# A nanobody interface on ribosomal protein uL29

The binder covers a largely helical surface of the large ribosomal subunit protein uL29, from a bacterium of the candidate phyla. This surface mixes acidic side chains, lysines and leucines, and the binder, a 125-residue nanobody, meets it with all three CDR loops.

Target sequence: MKRNDIKALHQKTEVELNKELLDLTHSLANMRLQKKVGKLSSVSKLKNLSDDIARIKTILTEKKTQIK

Starting nanobody: QVQLVESGGGSVQAGGSLRLSCAASGKIDDLDGVGWFRQAPGKEREGVAALNLVTRRTYYADSVKGRFTVSLDNAKNTVYLQMNSLKPEDTALYYCAAAESYTSEPLRVENYDYWGQGTQVTVSA

Computed backbone of the complex, before any changes:
Amino acid sequence: MKRNDIKALHQKTEVELNKELLDLTHSLANMRLQKKVGKLSSVSKLKNLSDDIARIKTILTEKKTQIK
Amino acid sequence: QVQLVESGGGSVQAGGSLRLSCAASGKIDDLDGVGWFRQAPGKEREGVAALNLVTRRTYYADSVKGRFTVSLDNAKNTVYLQMNSLKPEDTALYYCAAAESYTSEPLRVENYDYWGQGTQVTVSA
């Protein structure tokens, strides 16, 4: 996720962020299965996806606690 | 490195249809997104349609919703843009683009890393 894209996340609603988080979490689970059976061609995508999920979770927590 | 080659542009009358193709080659396993952009004379390049390869969601500009459909053929590594009910306002140079990073803003030009040369679409009244 690029720096300007991260800035745009802060402008999204909790509903939008939760929907995106669910989609990314589903995608991470599929990548982990692909890695386990030796079909994942880019292991760095797992780390990048995990980092993107963690970032969205942090922003959601900030919005729920009214911390910016 | 990723190479993108567009094809399928041409001239049609208003109300007609075209299908654009974008053949991708190189290190395509690292891509997280693909999209179609267009640039009309005197205007800035704008996002038209995109497919997020991480979530598999599609995105469309409001001006093309219901008329254009983006799709992917994984076996051929080819992205398509089906354009129906074409209008003169759709006249533009159409670009295929690909992104190495996940983006939550898939219609923004700034989020794309690789670009094709473009294919011209001309829609006459």
């Amino acid at each position: 996720m690029k720096r300007n894209d991260i800035k745009a996340l802060h402008q999204k609603t909790e509903v939008e962020l939760n929907k995106e988080l669910l989609d990314l979490t589903h995608s991470l689970a599929n990548m982990r299965l692909q890695k386990k059976v030796g079909k994942l061609s880019s292991v760095s995508k797992l780390k990048n996806l995990s980092d993107d999920i963690a970032r969205i979770k942090t922003i959601l927590t900030e919005k729920k606690t009214q911390i910016k | 490195q990723v190479q993108l080659v567009e094809s399928g542009g041409g001239s049609v009358q208003a109300g007609g249809s075209l299908r654009l193709s974008c053949a991708a080659s190189g290190k395509i396993d690292d891509l997280d997104g693909v999209g179609w952009f267009r640039q009309a004379p005197g205007k800035e390049r704008e996002g038209v349609a995109a497919l997020n390869l991480v979530t598999r969601r599609t995105y469309y500009a409001d001006s093309v919703k219901g008329r254009f459909t983006v799709s992917l053929d994984n076996a051929k590594n080819t992205v398509y843009l089906q354009m129906n009910s074409l209008k003169p306002e759709d006249t533009a140079l159409y670009y295929c683009a690909a992104a190495e990073s996940y983006t939550s803003e898939p219609l923004r030009v700034e989020n794309y890393d690789y670009w094709g040369q473009g294919t011209q679409v001309t829609v006459s009244a």

Numbering is sequential along each chain, not by an antibody scheme. All structures and binding outcomes are computed, and none has been measured. Each candidate changes one binder residue and is compared with the baseline, the best design so far.

## CDR3 and the target's N-terminal region

Once Thr103→Ile is adopted, the binder is predicted to hold the target more tightly. Threonine hydrogen-bonds to the target's Asp5, which isoleucine only grazes. The benefit may be indirect: binder Ser104 trades its side-chain bond to Asp5 for packing and gains a bond to target Glu20, while the backbone of binder Glu105 bonds to Asp5. This candidate becomes the baseline.

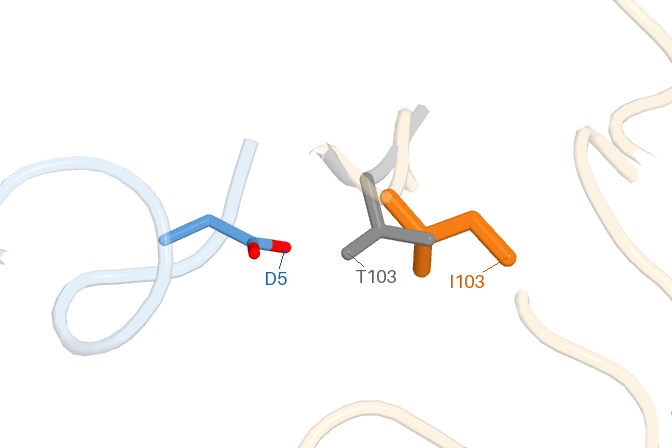
Thr103→Ile beside target Asp5, with the old side chain gray, the new one orange and target residues blue. Dashes in these pictures mark polar contacts in a single prediction; the text counts only contacts that most of the models share.

Ser104→Thr is a predicted gain for binding. Threonine keeps serine's hydrogen bonds to the target's Asp5, Lys12 and Glu20, and extends its packing to Leu9 and Lys12. Its extra methyl group probably fills space without sacrificing the hydroxyl. The change is kept, although binder Glu105 loses its backbone bond.

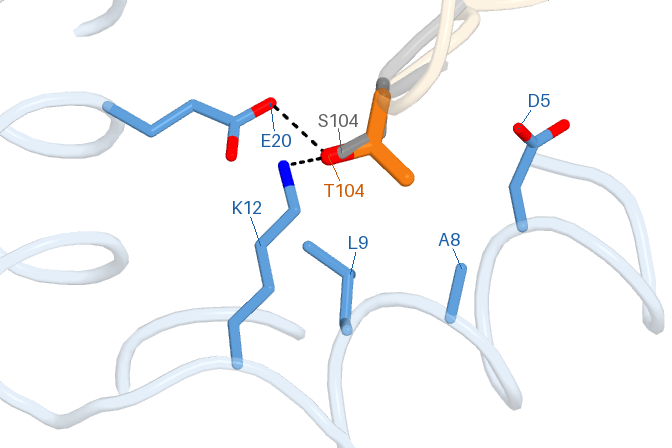
Ser104→Thr among target Asp5, Ala8, Leu9, Lys12 and Glu20.

According to the prediction, Asp113→Leu makes the binder far worse at holding the target. Aspartate forms a salt bridge with the target's Lys2, which leucine cannot do. The variant yields no reliable bound structure, so blaming the lost charge pair is an inference. Asp113 stays.

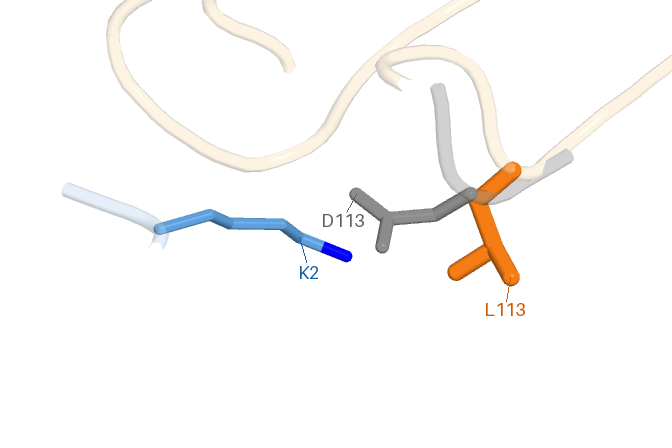
Asp113→Leu near target Lys2.

## CDR1 against the helix

With Asp32→Phe, the modelled binder grips more tightly. Aspartate, initially paired with the target's Lys45, lies close to the like-charged target Asp52 in the current baseline. Phenylalanine removes that likely repulsion and packs against Lys45 and Asn48, while the backbone of binder Asn111 gains a bond to target Lys2. Phe32 joins Ile103 and Thr104 in the baseline.

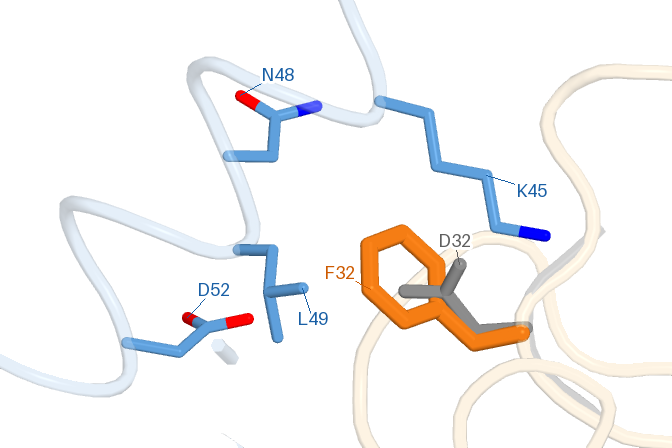
Asp32→Phe beside target Lys45, Asn48, Leu49 and Asp52.

## Along CDR3

Glu105→Asp is binding-neutral in the model. Glutamate rests on the target's Ala8, whereas the shorter aspartate forms a salt bridge with Lys12, and binder Tyr102 picks up target Ile56. The exchanged contacts seem to be of similar worth, and the baseline is unchanged.

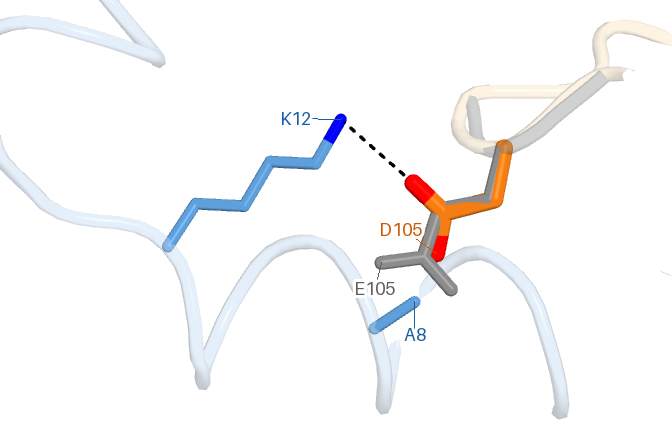
Glu105→Asp near target Ala8 and Lys12.

The prediction makes Asn111→Met much worse at holding the target. Asparagine packs on the target's Lys2, bonds to it through the backbone, and hydrogen-bonds to Asp5. Methionine merely packs on Asp5. Despite some new contacts elsewhere, binder Tyr102 and Thr104 lose packing on target Glu20 and Lys12, respectively. The small amide may help seat the loop, and it is retained.

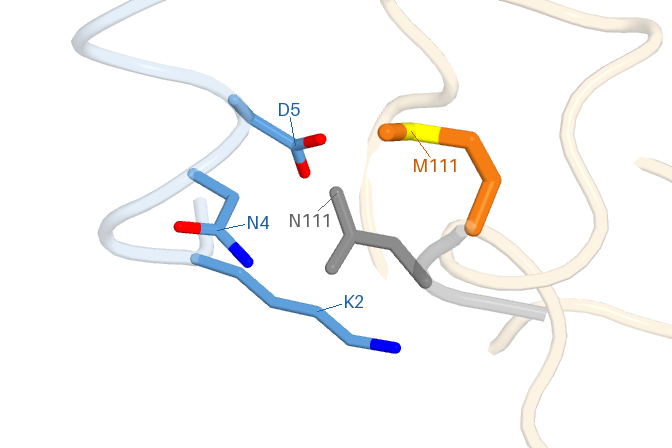
Asn111→Met near target Lys2, Asn4 and Asp5.

Once the reversion Ile103→Thr is made, the binder is expected to bind about as before. Threonine recovers its hydrogen bond to the target's Asp5, while binder Asn111 exchanges its bonds to Lys2 and Asp5 for one to target Asn4. Isoleucine's earlier advantage thus appears to depend on the surrounding sequence, but it remains in the baseline.

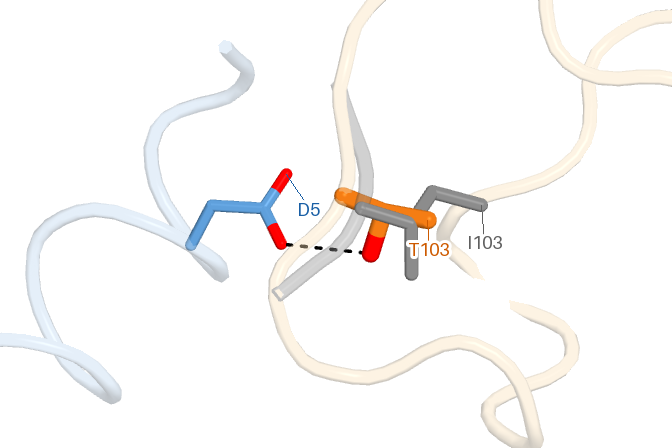
Ile103→Thr beside target Asp5.

Glu110→Leu is neutral for predicted binding. Both side chains only brush the target's Asn4, which probably explains why the charge matters little. Binder Tyr102 gains contact with target Ile56, and binder Asn111 loses its backbone bond to Lys2. The change is not carried forward.

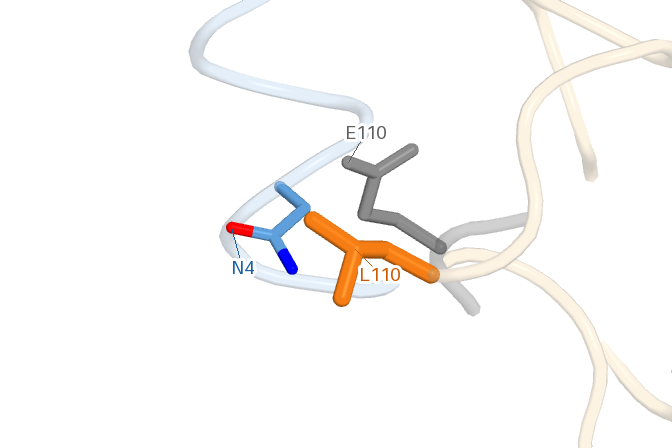
Glu110→Leu near target Asn4.

According to the prediction, Ile103→Tyr leaves the binder far worse at holding the target. Like isoleucine, tyrosine hardly meets the target's Asp5, but neighbouring Thr104 loses its backbone bond to target Lys12. A bulky ring may disturb a loop that accommodates smaller, β-branched residues, though the contacts hardly explain so large a loss. Ile103 stays.

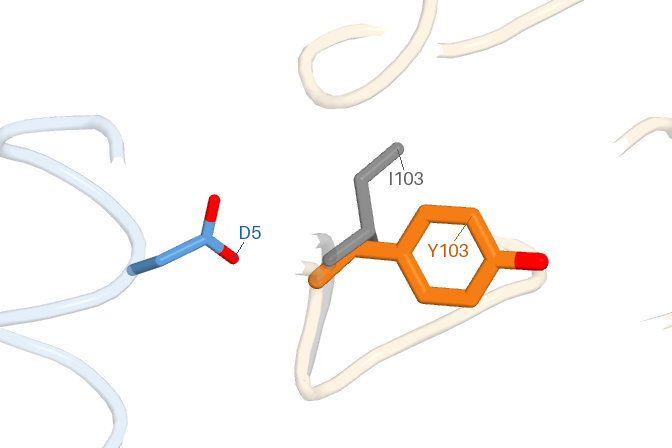
Ile103→Tyr beside target Asp5.

## CDR1 and CDR2 around the target's Lys45

With Phe32→Arg, the binder is predicted to bind far more loosely. Phenylalanine packs on the target's Lys45 and Asn48; for arginine, the model finds no dependable placement of the binder. Arginine might in principle pair with target Asp52, but it also brings positive charge near Lys45, a possible cause of the loss. It is discarded.

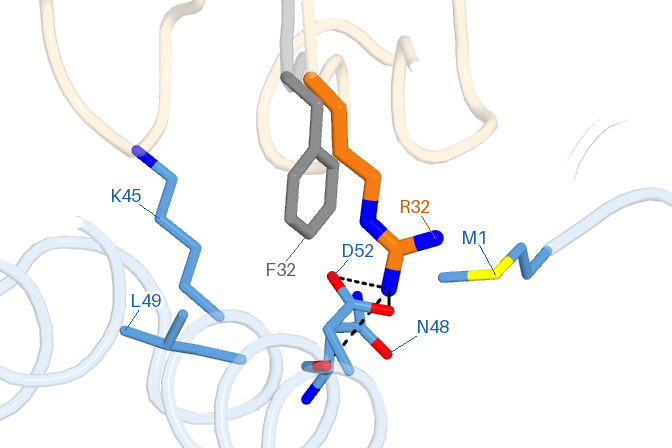
Phe32→Arg with target Met1, Lys45, Asn48, Leu49 and Asp52.

Phe32→Leu is a large loss for computed binding. Leucine still packs on the target's Lys45 but no longer on Asn48, and new contacts from binder Asp29, Ser101 and Glu105 do not compensate. Hydrophobicity alone seems insufficient without the ring's broad face, so Phe32 remains.

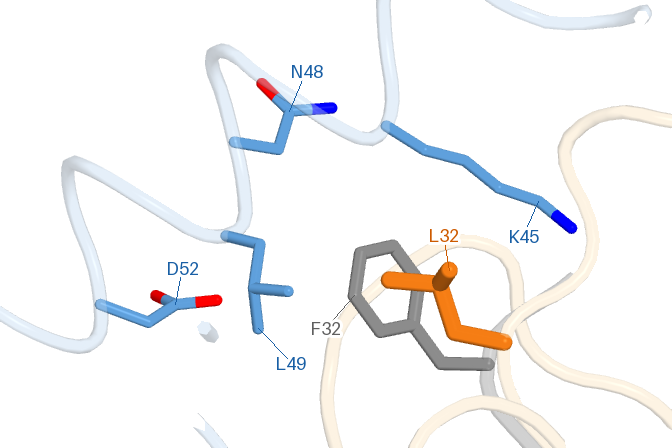
Phe32→Leu beside target Lys45, Asn48, Leu49 and Asp52.

In the model, Val54→Asp makes the binder much worse at holding the target. This CDR2 valine packs on the target's Leu49 and bonds through its backbone to Ser27. Aspartate gives up both for a salt bridge with Lys45, and binder Tyr102 and Asn111 also lose contacts. A carboxylate is probably costly beside this nonpolar patch, even with a partner. Valine is kept.

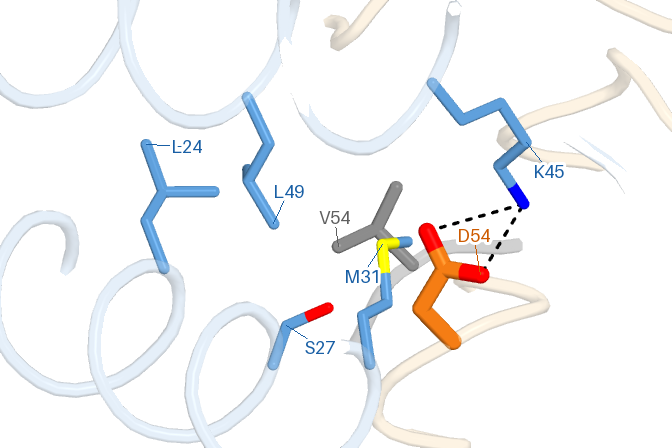
Val54→Asp among target Leu24, Ser27, Met31, Lys45 and Leu49.

## Across CDR3 and CDR1

Once Asp113→Tyr is introduced, the binder is expected to bind more loosely. Tyrosine packs on the target's Lys2 in place of the salt bridge, while binder Asn111 loses its bonds to Lys2 and Asp5. Together with the leucine variant, this suggests that packing cannot replace the negative charge. Asp113 stays.

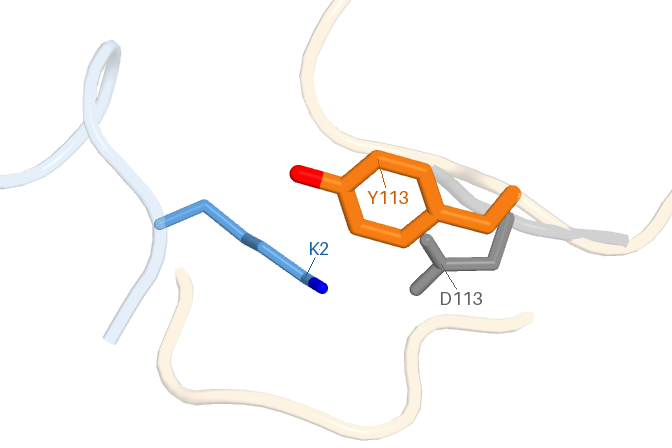
Asp113→Tyr near target Lys2.

Phe32→Tyr is a loss for predicted binding. The ring still packs on the target's Lys45, and the hydroxyl bonds to Asp52 and the backbone of Leu49. However, packing on Asn48 disappears, as does binder Asn111's bond to target Asp5. Satisfying the hydroxyl may draw the ring out of position, and phenylalanine is retained.

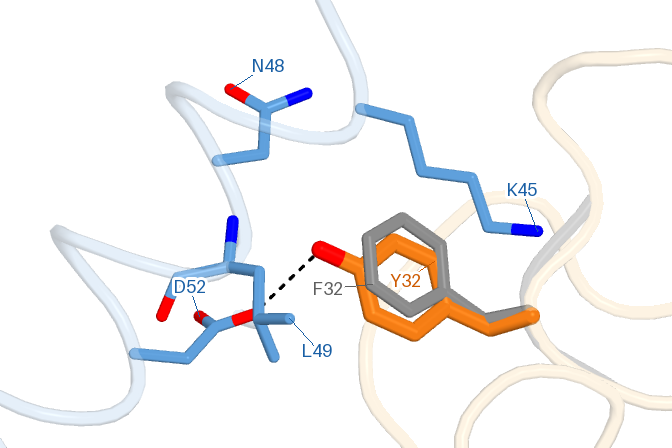
Phe32→Tyr beside target Lys45, Asn48, Leu49 and Asp52.

According to the prediction, Tyr102→Leu makes the binder worse at holding the target. Tyrosine spans the target's Met1, Glu20, Leu24 and Asp52 and hydrogen-bonds to Glu20. Leucine reaches only Leu24 and Asp52, and binder Thr104 loses some of its hold on target Lys12. The site seems to need tyrosine's reach, its hydroxyl or both, and the baseline stands.

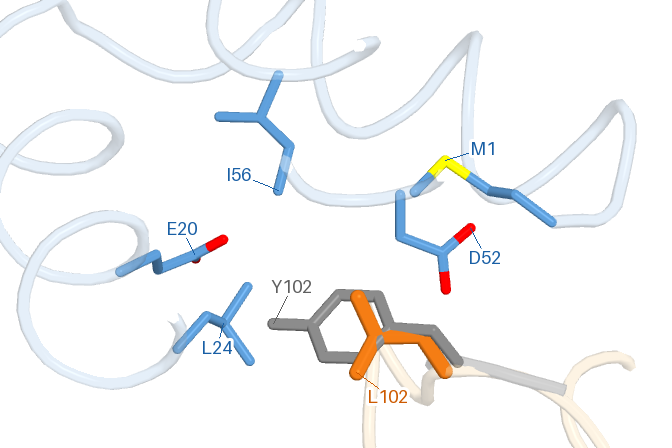
Tyr102→Leu among target Met1, Glu20, Leu24, Asp52 and Ile56.

With Leu31→Trp, the modelled binder holds the target about as before. Either residue bonds to the target's Lys45 through its backbone, which plausibly makes the side chain unimportant. Small gains at binder Ser101 and Tyr102 accompany losses at Asp30 and Asn111. The change is not adopted.

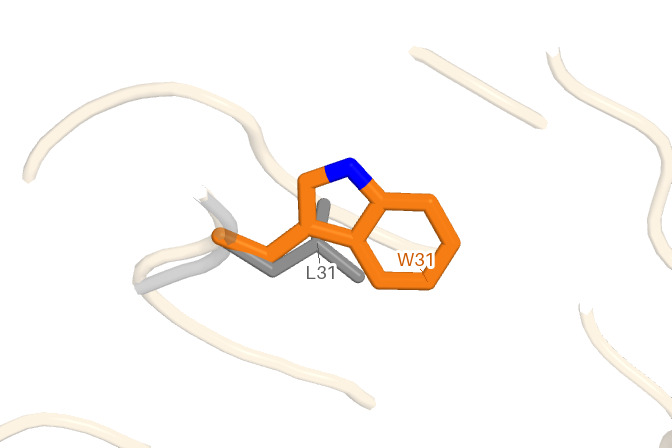
Leu31→Trp, with no target residue close enough to be drawn.

## What the target asks of a binder

The best design carries Asp32→Phe/Thr103→Ile/Ser104→Thr. It is predicted to bind far better than the starting nanobody, with a confidently modelled interface.

Final nanobody: QVQLVESGGGSVQAGGSLRLSCAASGKIDDLFGVGWFRQAPGKEREGVAALNLVTRRTYYADSVKGRFTVSLDNAKNTVYLQMNSLKPEDTALYYCAAAESYITEPLRVENYDYWGQGTQVTVSA

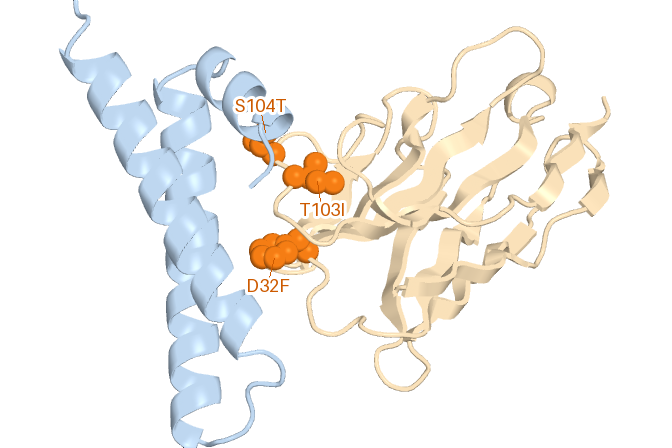
The final complex, with the target pale blue, the binder pale orange and side chains that differ from the start as orange spheres.

In CDR1 and CDR2, the predictions favor phenylalanine at binder position 32, lying across the target's Lys45 and Asn48, and nonpolar valine at 54 against Leu49. In CDR3, they favor tyrosine at 102 to reach target Glu20 and Leu24, threonine at 104 to combine hydrogen bonding with packing, asparagine at 111 beside Lys2 and Asp5, and aspartate at 113 to pair with Lys2. Position 103 accepts isoleucine or threonine, while 31, 105 and 110 tolerate the substitutions tried.

The predictions disfavor charged residues, leucine or tyrosine at 32, an acid at 54, a bulky ring at 103, and hydrophobic replacements for the polar contacts at 102, 111 and 113. A new salt bridge or hydrogen bond does not appear worthwhile here when it costs close packing.